# Fitting a nanobody to Armadillo repeat-containing protein 8

On one face of Armadillo repeat-containing protein 8 from *Rotaria magnacalcarata*, helices bearing aromatic and aliphatic side chains lie beside loops rich in aspartate and glutamate. This is the surface our binder, a nanobody, has to cover.

The target sequence is: MNYCISMLDHRETIIAKRTLLSTLCHCAYNIDMIVYMKNNLLLKRLLLKMSEPDDSEISFNSYRILAIIMNEEDIKTSANGCKIVSLFYIYFISMIDDSIQIMALDSLLHSLKSLVQHEQIKIELINKETIPLLIRCVIEANFQKTKIQQYALATSLTLSFNDEALKVLEKDVNFMNHLKVLENSTEENIQRAANHLL

The starting nanobody is: EVQLVESGGGLVQAGGSLRLSCAASGFTLSNYASYWYRQAPGKEREWVAAITRSGLTYYADSVKGRFTISRDNSKNTVYLQMNSLKPEDTAVYYCNVILVTDFGLVPFYWGQGTQVTVSS

Predicted structure:
């Protein structure tokens, strides 16, 4: 772990950085590795720098790792919450209208599900007017019974604990009507999340 | 092979207008989302506007209502119409394309940028 982080701090090649970040994304599914990364300030600082849109793979994978390891104080510090939501938004609008990017959209929303636990992220999503795009992932035909729908619905449930976000969700008639359909979903996670939102 | 060339920048007084162009070669712009970014001296590059594959448009709060992104598929070119310009719009403007595949990302393609200077 420290060797991989040290290599990111040096000016390694683009290919080396892509490989190291892909490895760190894989490690972010291991609880012991997540704890280590959450406590590493150098890693967080390097990832914030690498999230700049210079190389799309480096930027996207940096975002995915940050979404998992940033804590409440990290997000409140300076404009970090605004930066990460802005990055999410840029990728979201490029992916949501493109059916060939389903795997990337899956990963994007998986990361958002982790981020949305933080109150500041809920505020930034409201300010960016991101909730209507999230609703599209819940209701549109091409997302039904996908992990994309599941993550979008779970994210919507977590958002509903913020009063302003709840108002945006409740005002969307198509969303509310579709939740009634999802109450009867054969996908247990989708059915359960829809019941909680109703 | 893949190139993005920005043009149309210049010096303009506050309240004025400019139209930026980004001509693409080596690929078809309408197959991807296209973006405008800007970078003022000593500042981070910031996102300005996007046009999706399907033609939906999105804007940063700081430019909403003043800037319009558009695409001419016959010319393989994306435009940024900038109205009601302010001194804080002074920056180098870049267009870019984010190429995202099924299991990975391809490199961003950036032009060299076009300077916009808004005098008070």
């Amino acid at each position: 772990m420290n060797y991989c982080i040290s290599m990111l701090d040096h000016r390694e090649t683009i290919i080396a950085k892509r490989t190291l970040l892909s490895t760190l994304c894989h490690c972010a599914y291991n609880i012991d590795m997540i704890v280590y990364m959450k406590n590493n300030l150098l890693l967080k600082r390097l990832l914030l720098k690498m999230s700049e849109p210079d190389d799309s793979e480096i930027s996207f994978n940096s975002y995915r790792i940050l979404a998992i390891i940033m804590n409440e104080e990290d997000i409140k510090t300076s404009a970090n919450g605004c930066k990460i939501v802005s990055l999410f938004y840029i990728y979201f609008i490029s992916m949501i209208d493109d059916s060939i990017q389903i795997m990337a959209l899956d990963s994007l929303l998986h990361s958002l599900k982790s981020l949305v636990q933080h109150e500041q992220i809920k505020i930034e999503l409201i300010n960016k007017e991101t909730i209507p795009l999230l609703i599209r992932c819940v209701i549109e035909a091409n997302f039904q019974k996908t992990k994309i729908q599941q993550y979008a619905l779970a994210t919507s449930l977590t958002l509903s604990f913020n009063d302003e976000a709840l108002k945006v969700l409740e005002k969307d008639v198509n969303f509310m009507n579709h939740l009634k359909v999802l109450e009867n979903s054969t996908e247990e996670n989708i059915q359960r999340a829809a019941n909680h939102l109703l | 092979e893949v190139q993005l060339v920005e043009s149309g920048g210049g010096l303009v007084q506050a309240g004025g207008s400019l139209r930026l162009s980004c001509a693409a070669s080596g690929f078809t712009l309408s197959n991807y989302a296209s973006y405008w970014y800007r970078q003022a001296p000593g500042k981070e590059r910031e996102w300005v506007a996007a046009i999706t594959r399907s033609g939906l448009t999105y804007y940063a709060d700081s430019v909403k209502g003043r800037f319009t992104i558009s695409r001419d598929n016959s010319k393989n070119t994306v435009y940024l119409q900038m109205n009601s310009l302010k001194p804080e719009d002074t920056a180098v403007y870049y267009c870019n394309v984010i190429l995202v595949t099924d299991f990975g990302l391809v490199p961003f393609y950036w032009g060299q940028g076009t300077q916009v200077t808004v005098s008070s």

Every structure and outcome here is a computed prediction, not a measurement. Residues are numbered sequentially along each chain, without an antibody numbering scheme.

## CDR2 and CDR3, two of the binding loops

Trial 1 makes R53I and Y58M in CDR2 and F103W in CDR3. The starting nanobody cannot be placed reliably on the target, so what its residues touch is unknown. The variant scores below the start. It gives up a charge and an aromatic ring in CDR2, but its placement is also uncertain, and no contact explains the drop.

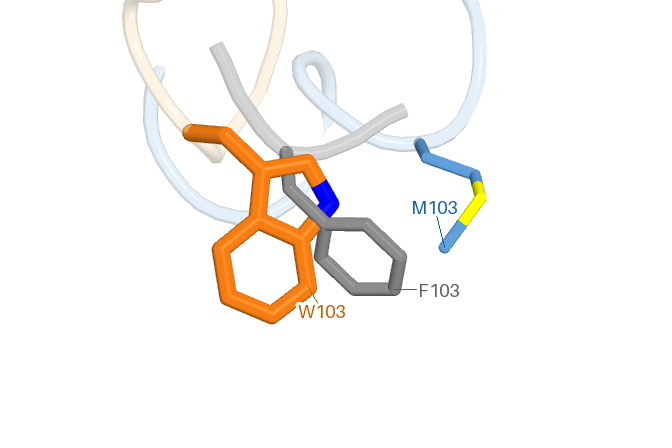
F103W is shown with target M103, with the old side chain in gray, the new one in orange and the target in blue. These views use one predicted model apiece and draw its polar contacts as dashes; only those that persist from model to model count as bonds in the text.

Trial 2 changes the same positions with R53G, Y58R and F103A, removing two large side chains and moving the positive charge along CDR2. The predicted effect is negative, again with no dependable structure to say why.

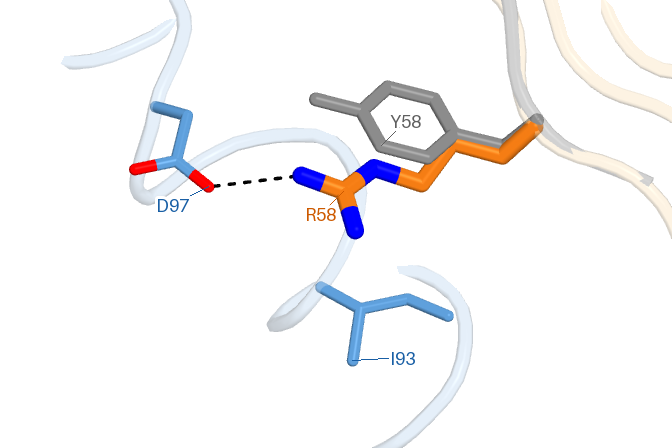
Y58R is shown with target I93 and D97, with the old binder laid onto the new pose.

Trial 3 puts aliphatic or other nonpolar side chains into both loops through T52M, D102I and F108L. The set is predicted to be neutral and the docking remains unresolved, so the start stays.

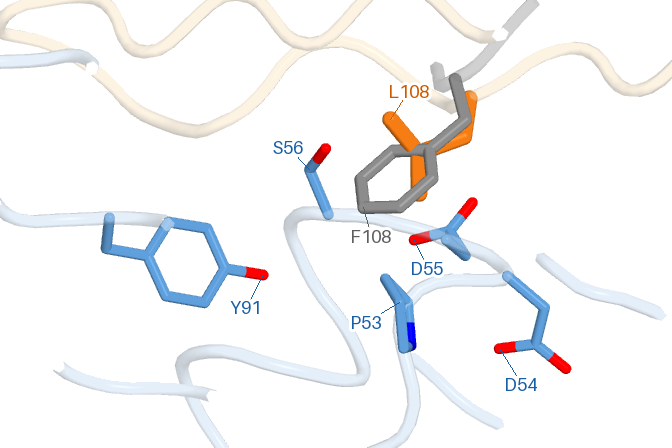
F108L appears with target P53 to S56 and Y91.

Trial 4 swaps hydrophobic shapes, with A50V in CDR2 and I98L and L105V in CDR3. This variant is expected to be a weaker binder than the start. Even conservative changes can carry a cost, though its source is not visible here.

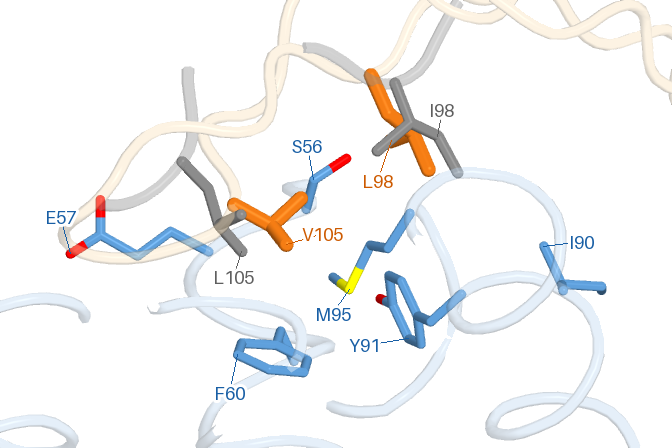
L105V and I98L are drawn with target E57, F60, Y91 and M95.

Trial 5 combines Y58F, V100I and F108H, each keeping roughly the original size. It scores level with the start, yields no trustworthy contacts and is set aside.

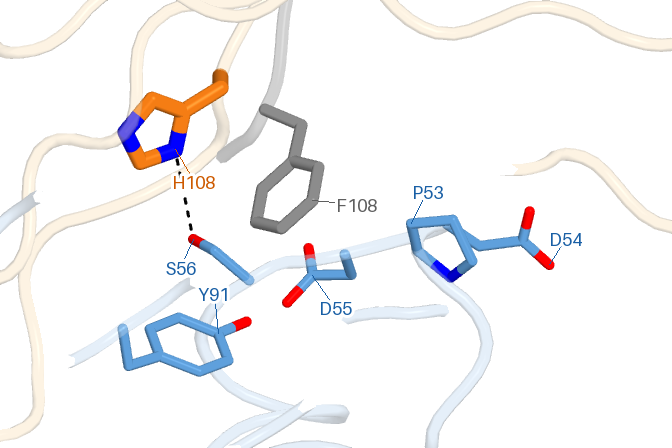
F108H appears with target P53 to S56 and Y91.

Trial 6 stays within CDR3, making I98L, D102I and V106T. The mutations are predicted to be tolerated, but the nanobody still has no clear position and none is kept.

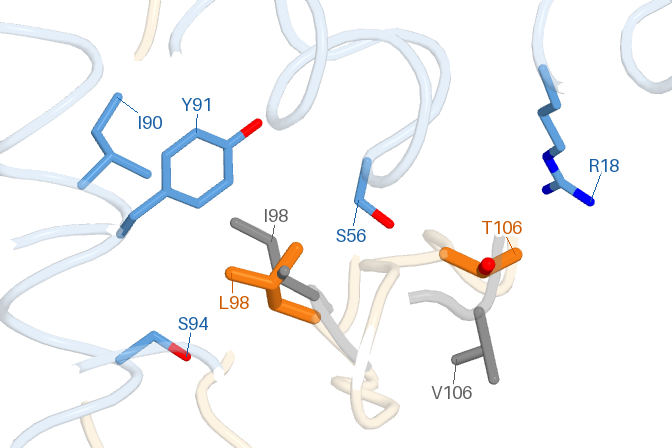
I98L and V106T are drawn with target R18, S56, Y91 and S94.

Trial 7 makes S54K in CDR2 and I98L and F108Q in CDR3. It scores above the start and becomes the best design so far.

The nanobody now has a credible placement. Its K54 lies against target D97 and hydrogen bonds to that residue's backbone, L98 rests on target Y91, and Q108 hydrogen bonds to the backbone of target S56. Lysine and glutamine plausibly suit these acidic, polar loops. I98L also appeared in two sets that brought no gain, so any benefit from it may depend on its partners.

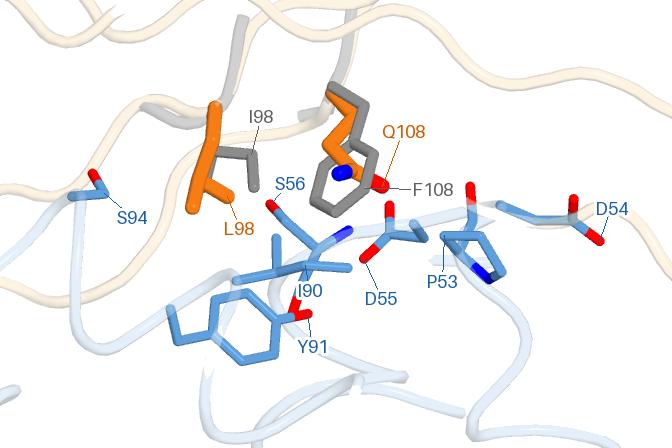
F108Q and I98L are shown with target P53 to S56, I90 and Y91.

## Around the target's D97 and D98 loop

Trial 8 applies R53Q, Y58W and L98I to this new design. Binder R53 forms a salt bridge with target D98, Y58 leans on target I93, and L98 meets target Y91. The combination is predicted to be severely damaging, and the defined placement is lost. Glutamine cannot form the salt bridge, while the other swaps may disturb packing, but their effects cannot be separated.

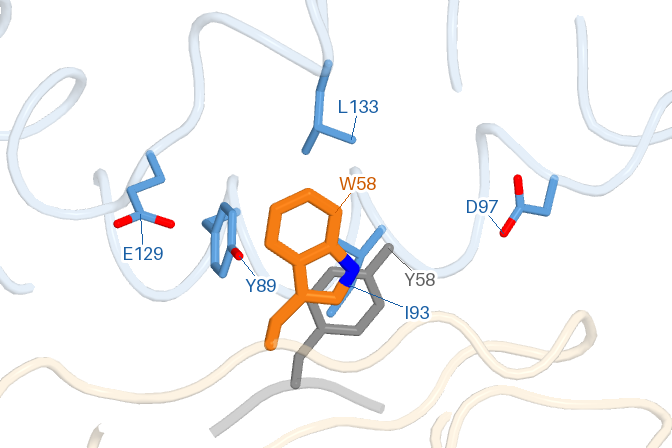
Y58W is drawn with target Y89, I93, D97, E129 and L133.

Trial 9 makes T52S, L56R and P107Y. Binder T52 only grazes target I93 and D97, L56 brushes the same aspartate, and P107 sits against target R18. The variant is expected to be a much stronger binder than the trial 7 design, and all three mutations carry forward.

Target D97 now accepts hydrogen bonds from binder S52 and Y58 and forms a salt bridge with R56. Binder Y35 gains packing against target I93, and R53 against target I100. Surrounding the aspartate with polar partners probably outweighs the apparent costs: R56 lies near the like-charged target R136, Y107 finds no lasting partner, and binder Y37 and V100 lose some packing. No mutation can be credited alone.

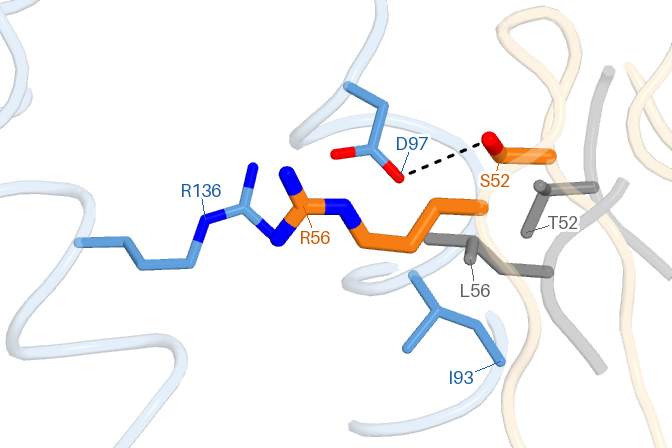
L56R and T52S are shown with target I93, D97 and R136.

Trial 10 tries R56T, D102K and G104P. Binder R56 pairs with target D97, D102 hydrogen bonds to the backbone of target M103, and G104 skims target E57, F60 and N61. The result scores far below the best design so far. Neither T56 nor K102 keeps a stable contact, and binder E44 loses its salt bridge to target K83. Losing polar links in several places is a likely cause, and proline may also constrain CDR3.

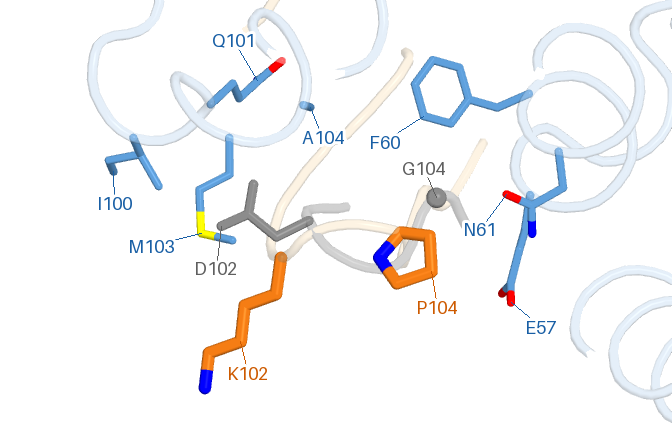
D102K and G104P appear with target E57, F60, N61 and M103.

Trial 11 makes S52N, Y58K and G104Q. Binder S52 and Y58 both hydrogen bond to target D97, Y58 also contacts target I93 and R136, and G104 lies lightly against the surface. The predicted effect is strongly negative, leaving no reliable docking. The network around the aspartate may be disrupted, or glutamine may not fit where glycine did.

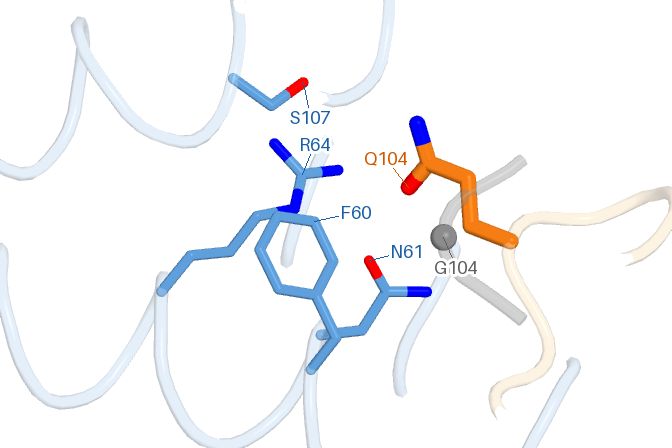
G104Q is shown with target F60, N61, R64 and S107, with the variant laid onto the earlier design's pose.

## The target helices and their bordering loops

Trial 12 spans all three CDRs with A33P, R53A and L105F. Binder A33 touches target S94, R53 reaches target D98 and I100, and L105 rests on target R18. The set is predicted to be highly deleterious, and the new contacts are uncertain. Every set that replaces R53 has fared worse, which suggests the arginine matters, although it never changes alone.

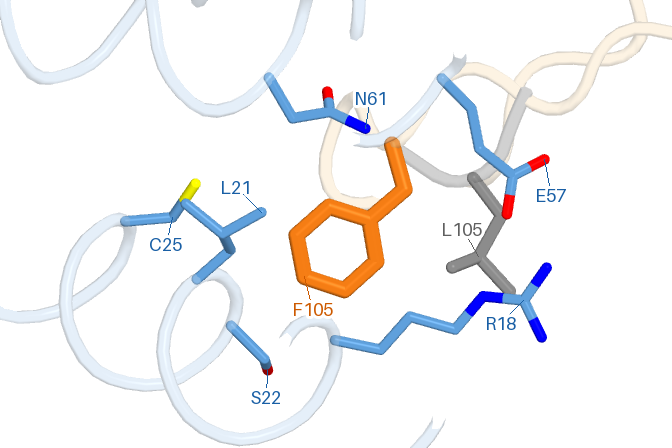
L105F is drawn with target R18, L21, S22, C25, E57 and N61.

Trial 13 combines Y35H, V100Q and F103L. Binder Y35 contacts target I90 and I93, hydrogen bonding to the former's backbone. V100 nestles among target F60, Y91 and M95, and the backbone of F103 bonds to target N61. This variant is expected to be a much weaker binder.

New hydrogen bonds do form, from H35 to target S94 and from Q100 to target Q101. However, Q100 leaves the hydrophobic cluster, L103 lacks the backbone bond, and binder Y58 loses its bond to target D97. The added polar contacts apparently cannot repay these losses.

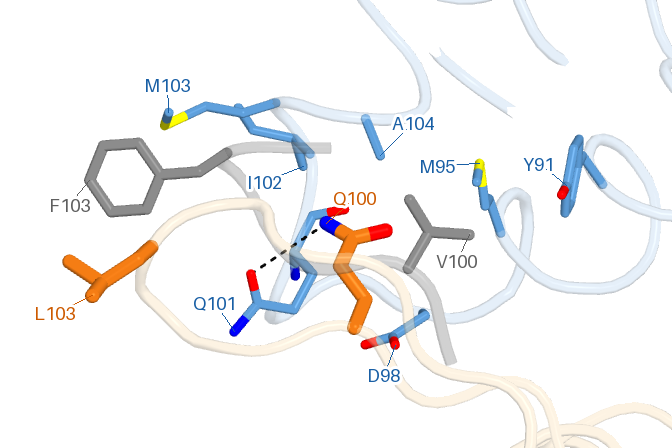
V100Q and F103L appear with target Y91, M95, Q101, M103 and A104.

Trial 14 makes R53F, K54H and V106E. Binder R53 and K54 lie against target D98 and D97, respectively, while V106 touches target F60 and pairs backbones with target E57. The variant scores far below the best design so far and cannot be placed with confidence. Removing two positive charges and adding a negative one probably suits these acidic loops poorly.

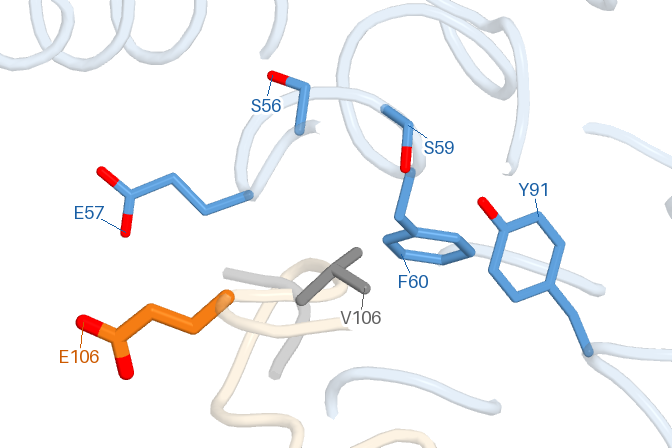
V106E is shown with target S56, E57, F60 and Y91, with the variant laid onto the earlier design's pose.

Trial 15 changes CDR3 with L98S, T101M and G104L. Binder L98 sits on target Y91, T101 just reaches target A104, and G104 skims target E57, F60 and N61. The predicted effect is sharply negative, with no dependable structure to inspect. Serine may forfeit hydrophobic packing, and leucine may crowd a spot that needs glycine's small size or flexibility.

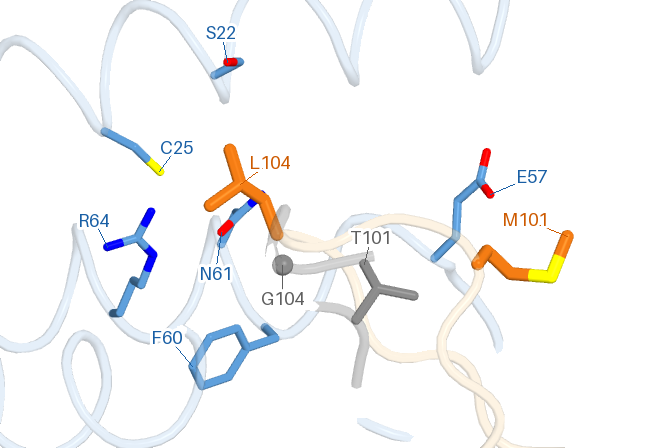
G104L and T101M are drawn with target E57, F60, N61 and R64, with the variant laid onto the earlier design's pose.

## The whole interface

The overall best is the trial 9 design, which carries T52S, S54K, L56R, I98L, P107Y and F108Q. It scores far above the start and has a confidently modelled interface.

Its sequence is: EVQLVESGGGLVQAGGSLRLSCAASGFTLSNYASYWYRQAPGKEREWVAAISRKGRTYYADSVKGRFTISRDNSKNTVYLQMNSLKPEDTAVYYCNVLLVTDFGLVYQYWGQGTQVTVSS

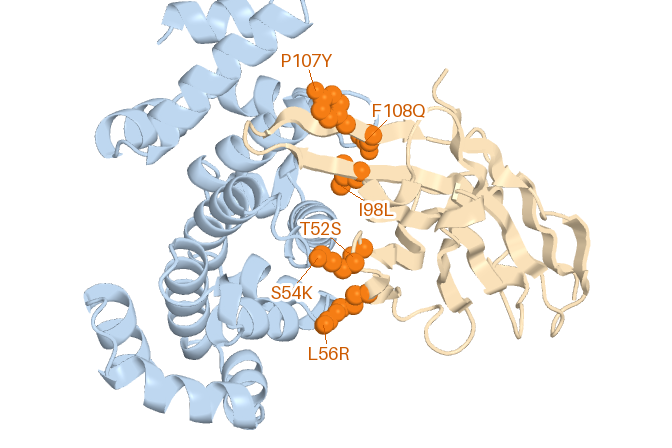
The final complex shows the target in pale blue and the binder in pale orange, with side chains that differ from the start as orange spheres.

The predictions favor a polar, positively charged CDR2 facing target D97 and D98: a small hydrogen bond donor at binder position 52, basic side chains at 53, 54 and 56, and tyrosine at 58. Over the helices, they favor hydrophobic packing, with binder Y35 and W47 on target I90, L98 on target Y91, and V100 among target F60, Y91 and M95.

At the edges, the favored design keeps binder V106 against target E57 and F60, and has D102 and Q108 hydrogen bonding to the backbone of target M103 and P53, respectively. Framework residues E44, R45 and K64 add salt bridges to target K83, D54 and E129.

The predictions disfavor stripping positive charge from CDR2, making binder positions 98 or 100 polar, placing an acid at 106, or replacing G104. Because the mutations always came in groups, each of these preferences is an inference from combined changes.